Researcher: The target is a lipocalin-like domain-containing protein from Bacteroidota.

Its sequence is: MILLVMVSSFTFDTPAMRYTPVGSWEYSVPGVQAGYESGTMTIAEDGKEYKITMQLNEYFKVDAENVVYKKKDISFTIYVETEEILVSGSFDGDEFKGSISYSEGDFTITAMRALK

The starting minibinder is: QRRLNRKGYLYDFKLVLLDPKTKEKLSVLFVRIGRREVNGKPEYTVKMREEGSEEEVAVTFPSLEDAKEYVRSARKSLREQGLLVVPGQPPIEQ

Modeller: All structures and effects here come from comparing computed models, not from measurement.

Researcher: Does P87->L in the binder's fifth strand make a stronger or a weaker binder than the starting design?

Modeller: A far weaker one, by prediction. Proline nestles against target Y36, L56, F60, V80 and E81, with a backbone hydrogen bond to N57. Leucine keeps most of this and adds a backbone bond to Y36, but loses L56. Binder R75 also lets go of target Y36, and binder Q89 of target K61. The larger, more flexible side chain may unsettle its neighbours, and proline stays.

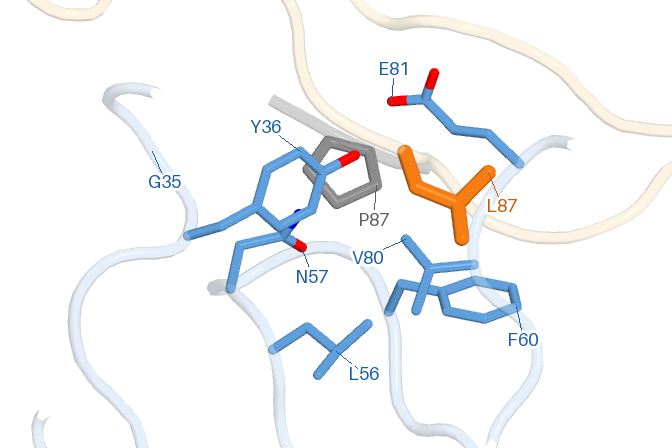
P87->L, with the old side chain gray, the new one orange, and target residues including Y36, N57, F60 and E81 blue. Throughout, dashed lines are the polar contacts of just the one model drawn; the discussion ignores those that don't recur across predictions.

Researcher: What is the binding consequence of V85->H, on the same strand?

Modeller: Reduced binding is predicted. Valine only grazes target A34, G35 and Y36, whereas histidine leans on Y59 and the pose shifts. New contacts appear, including a salt bridge from binder R2 to target E65, but binder L18 loses target Y59 and binder R75 loses target Y36. The exchange seems a poor one, so valine remains.

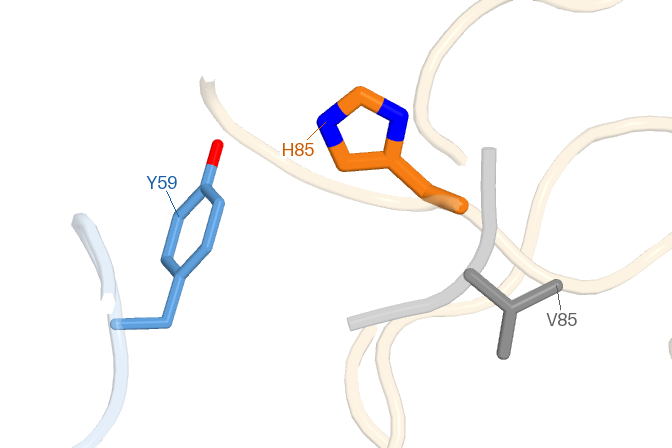
V85->H, shown with target Y59.

Researcher: Would G88->L count as an affinity-maturing change?

Modeller: No, it sharply erodes predicted affinity. This fifth-strand glycine lightly touches target Y59 and F60. Leucine rests against Y59, but neighbouring binder P87 loses target E81. A side chain here may crowd the strand or strain a backbone shape that suits glycine.

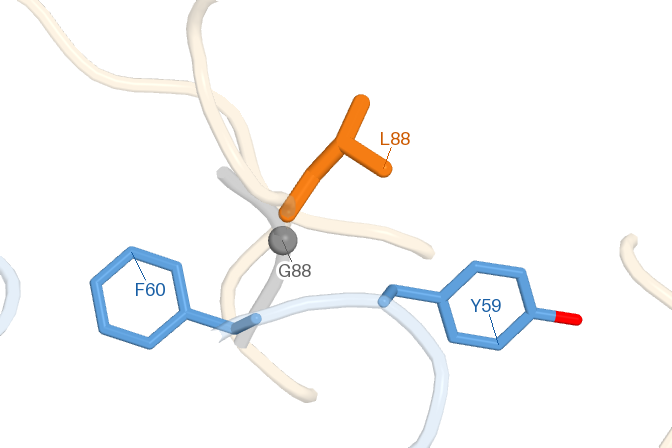
G88->L beside target Y59 and F60.

Researcher: Is the F13->L mutant stronger or weaker than the best design so far?

Modeller: Neither; it is predicted to bind about equally. On the first strand, phenylalanine lies against target E81 and T82, while leucine reaches only E81. The ring appears dispensable, but nothing is gained and the starting design is kept.

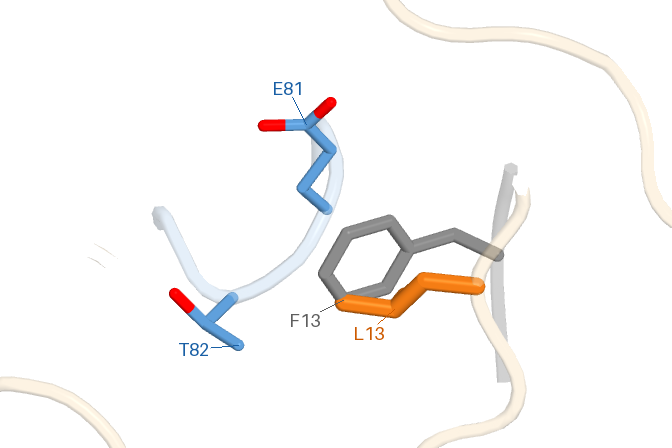
F13->L with target E81 and T82.

Researcher: Summarise what P90->M does to binding.

Modeller: Predicted binding is essentially unaltered. Neither residue holds a contact with the target from this loop position, so methionine's longer hydrophobic chain apparently finds nothing to cover.

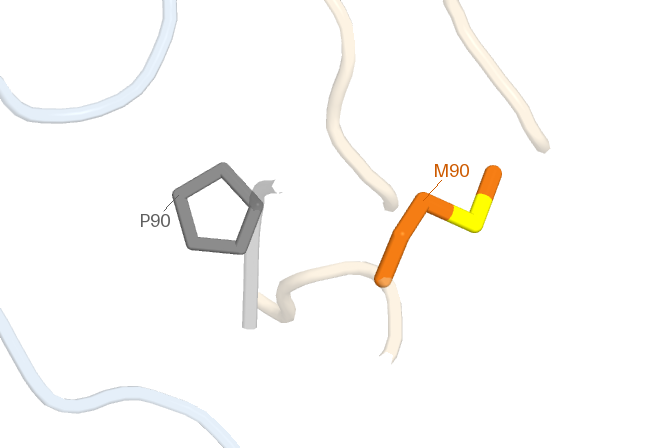
P90->M, with the old binder laid onto the new pose and no target residue near enough to draw.

Researcher: Does G88->W mature affinity?

Modeller: No, modelled affinity falls steeply. Tryptophan turns glycine's glancing contact with target Y59 and F60 into packing against Y59, but binder Q89 loses its hydrogen bond to the target K61 backbone. As with leucine, added bulk seems to come at a neighbour's expense.

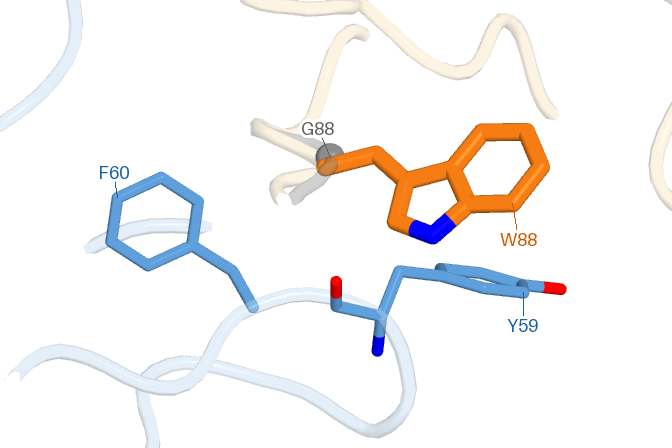
G88->W beside target Y59 and F60.

Researcher: Which describes I33->N better, a stronger binder or a weaker one?

Modeller: Neither, in the predictions. Isoleucine on the second strand just brushes target T82, and the polar asparagine makes no lasting contact. A salt bridge appears between binder R3 and target E65, without a net benefit.

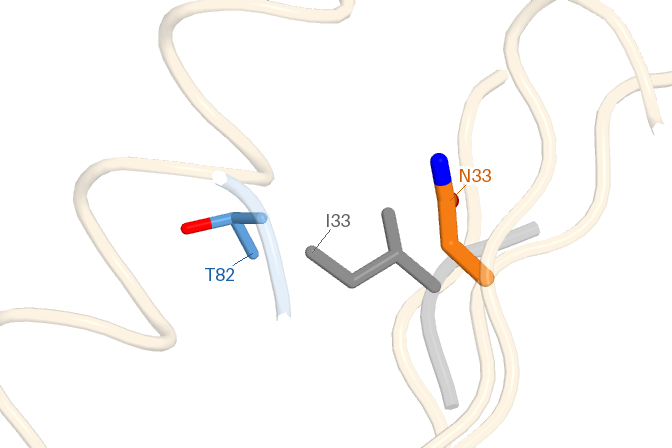
I33->N, shown with target T82.

Researcher: How does Q89->K affect binding?

Modeller: It leaves computed binding about the same. Both loop residues form a backbone-to-backbone hydrogen bond with target Y59. Lysine gives up glutamine's bond to the target K61 backbone and instead lies along F60, so the loss and gain may cancel. Glutamine is retained.

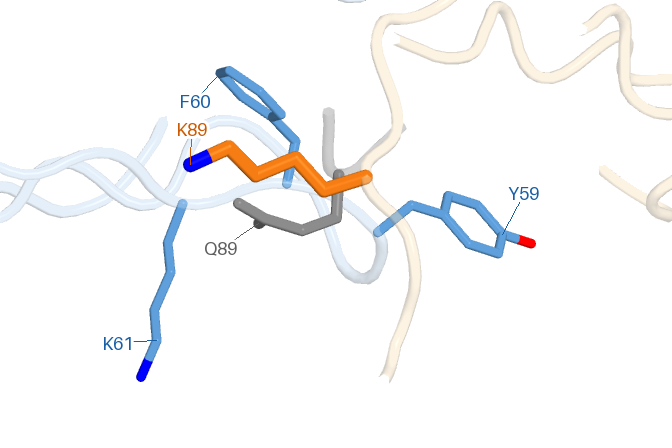
Q89->K with target Y59, F60 and K61.

Researcher: Would R2->I be an affinity-maturing replacement?

Modeller: No, predicted affinity stays flat. This arginine, in the binder's N-terminal loop, only skims target Y79, and isoleucine has no stable contact. So faint a touch seems to contribute little.

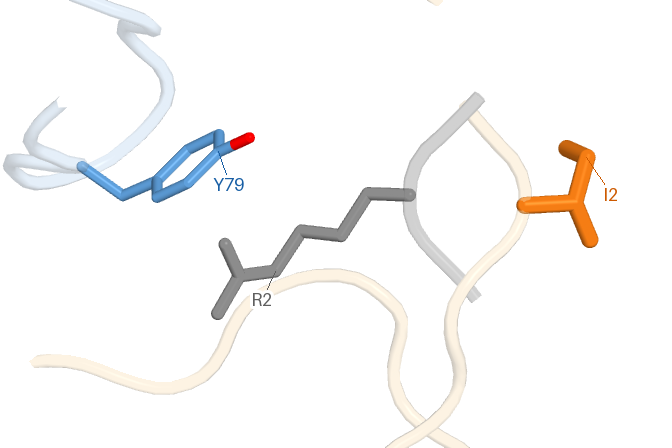
R2->I, shown with target Y79.

Researcher: Is K41->R stronger or weaker than the best design so far?

Modeller: Neither; the models have it binding equivalently. The replacement preserves a positive charge on the third strand, where neither side chain steadily engages the target.

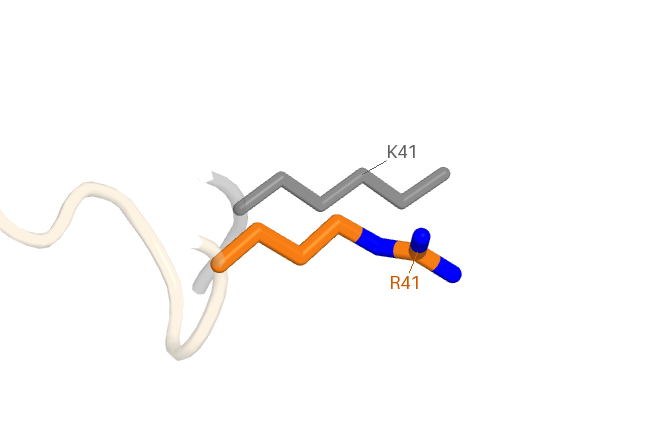
K41->R, with no target residue close enough to draw.

Researcher: What is the consequence of Q94->N for binding?

Modeller: No real change is predicted. Shortening the amide side chain at the binder's C-terminus leaves it as before, without a persistent partner on the target.

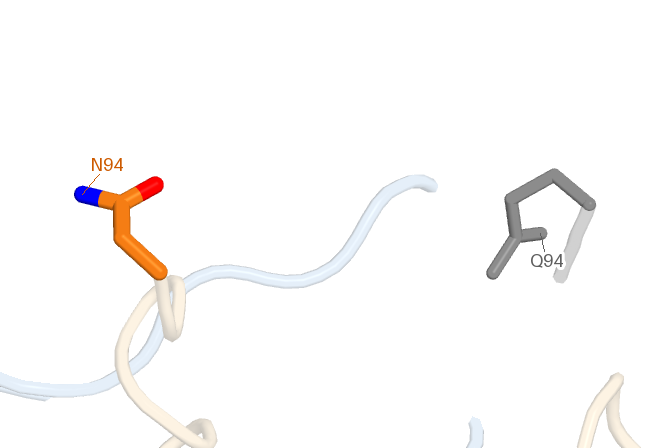
Q94->N, with the old binder laid onto the new pose and no target residue within drawing range.

Researcher: Does I33->A mature affinity?

Modeller: No, expected affinity stays level. Alanine loses isoleucine's light touch on target T82, as asparagine does. That both a small and a polar residue are tolerated suggests the interface depends little on this side chain.

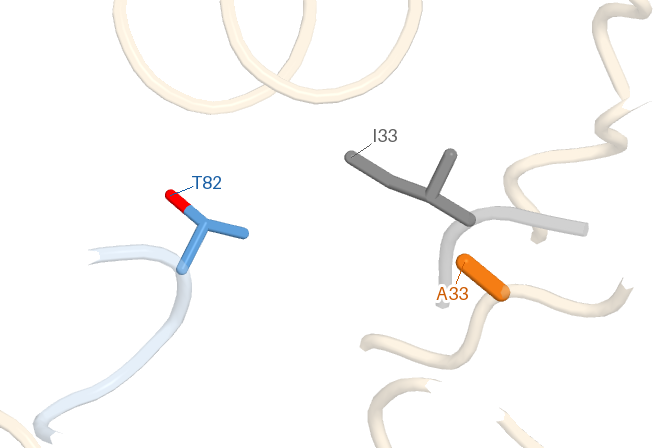
I33->A, shown with target T82.

Researcher: Does L15->G give a stronger binder or a weaker one?

Modeller: A much weaker one is predicted. Leucine on the first strand only grazes target Y36 and E81, yet with glycine the binder cannot be placed reliably on the target. Those slight contacts do not explain the drop. Leucine may support the binder's own fold, since glycine removes hydrophobic bulk and tends to loosen strands.

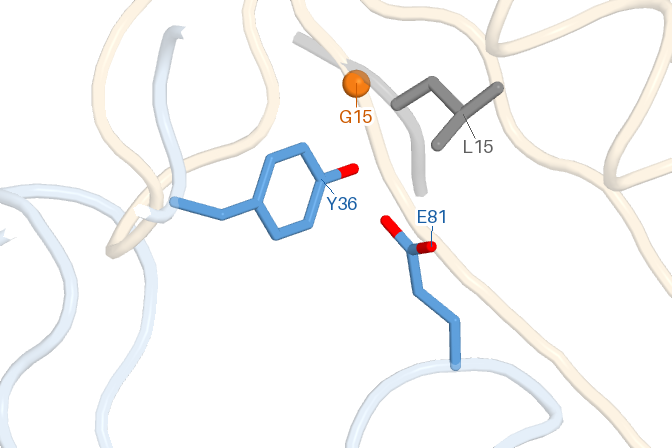
L15->G laid onto the earlier design's pose, with target Y36 and E81.

Researcher: Summarise the effect of G88->R on binding.

Modeller: Predicted binding is reduced, though less severely than with leucine or tryptophan. Arginine presses against target Y59, where glycine just brushes Y59 and F60. No contact is lost elsewhere, so disturbed neighbours cannot be the whole explanation at this position. A need for glycine's small size or backbone freedom would fit all three replacements.

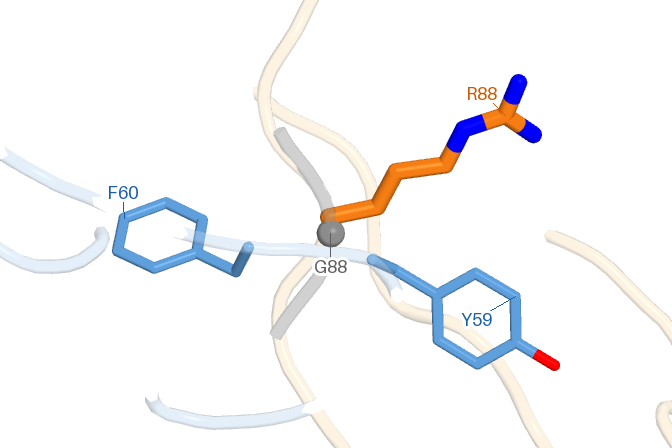
G88->R beside target Y59 and F60.

Researcher: Would Q89->N count as affinity-maturing?

Modeller: Yes, it raises predicted affinity. Asparagine keeps glutamine's backbone pairing with target Y59 and its hydrogen bond to the K61 backbone, and also settles against F60. Lysine reaches F60 too, but loses K61; the shorter amide seems able to serve both. This mutant becomes the best design so far.

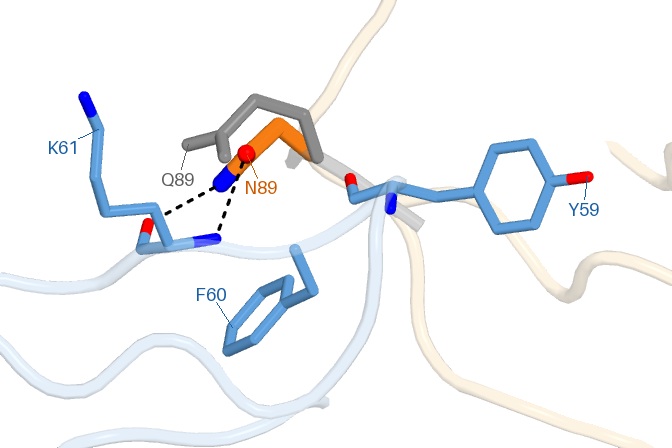
Q89->N with target Y59, F60 and K61.

Researcher: With N89 in place, does R79->A make the binder stronger or weaker?

Modeller: Stronger, according to the prediction. Arginine on the first helix rests against target Q33, while alanine makes no steady contact. Binder R75 now lies against Q33 and hydrogen-bonds to the target A34 backbone, and binder P87 gains target G35, although binder K25 loses target Y59. Removing a long, charged neighbour may let R75 fit this target loop better. The replacement is carried forward with Q89->N.

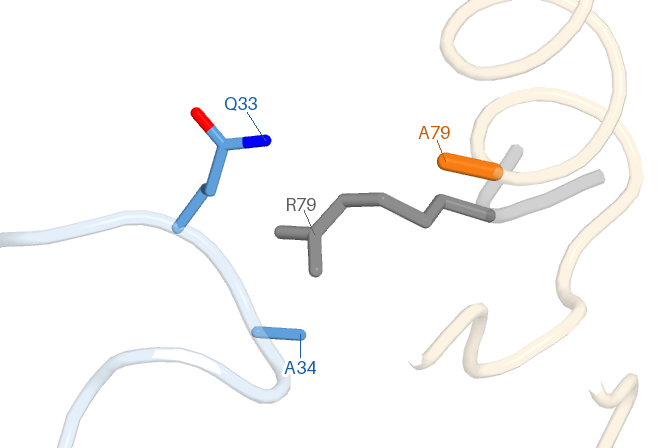
R79->A with target Q33 and A34.

Researcher: On that background, what does R3->E do to binding?

Modeller: Modelled binding is about unchanged. Neither loop residue has a lasting contact with the target, which may be why reversing the charge matters so little. Arginine stays.

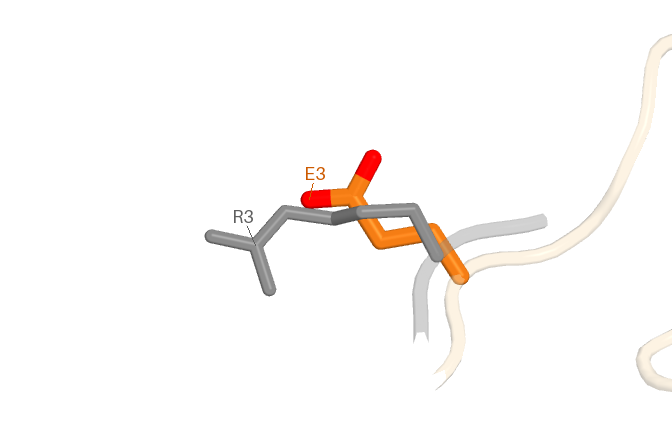
R3->E, with no target residue near enough to draw.

Researcher: Is R2->P an affinity-maturing change?

Modeller: No, computed affinity stays flat. In the best design so far, this loop arginine lies against target Y79, and proline gives that up at no evident cost. As with isoleucine, the contact appears expendable, and the replacement is not kept.

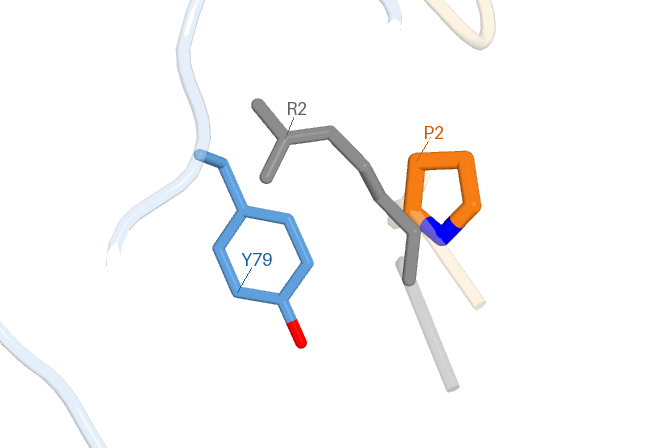
R2->P, shown with target Y79.

Researcher: Which design is best overall?

Modeller: The Q89->N/R79->A mutant, which is predicted to bind far better than the start and has a confidently modelled interface.

Its sequence is: QRRLNRKGYLYDFKLVLLDPKTKEKLSVLFVRIGRREVNGKPEYTVKMREEGSEEEVAVTFPSLEDAKEYVRSARKSLAEQGLLVVPGNPPIEQ

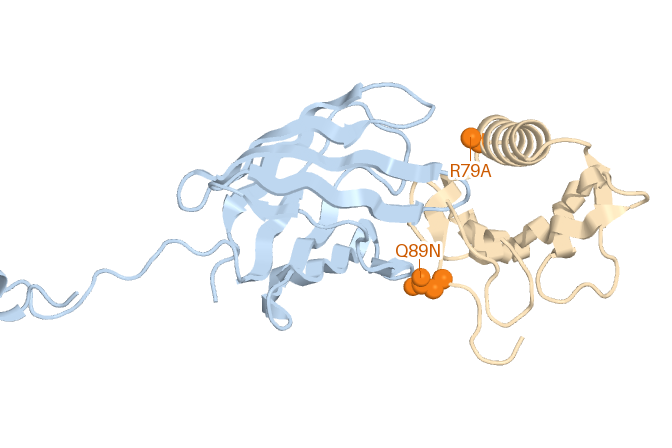
The whole final complex, with the target pale blue, the binder pale orange and the Q89->N/R79->A side chains as orange spheres.

Researcher: What does this target want from a binder?

Modeller: The predictions favor a close fit from binder V86 to N89. V86 covers target G35 and N57. Compact P87 sits among target Y36, F60 and V80, with a backbone bond to N57. Position 88 does best as glycine, and 89 as a short amide that reaches target F60 and the K61 backbone while its own backbone pairs with Y59.

Around these, hydrophobic binder V16 and L18 meet target Y59, while binder Y11, F13, L15, K68 and V71 cover the target's E81 and T82 loop; leucine also serves at 13. Binder arginines R72 and R75 form salt bridges with target E83 and E81 respectively, though no mutant tests them directly. Nearby, position 79 does better as alanine than as arginine.

The predictions argue against leucine at binder position 87, large side chains at 88, histidine at 85 and glycine at 15, and show little effect from the replacements at 2, 3, 33, 41, 90 and 94. They favor smaller side chains at 79 and 89 over extra bulk aimed at target Y59.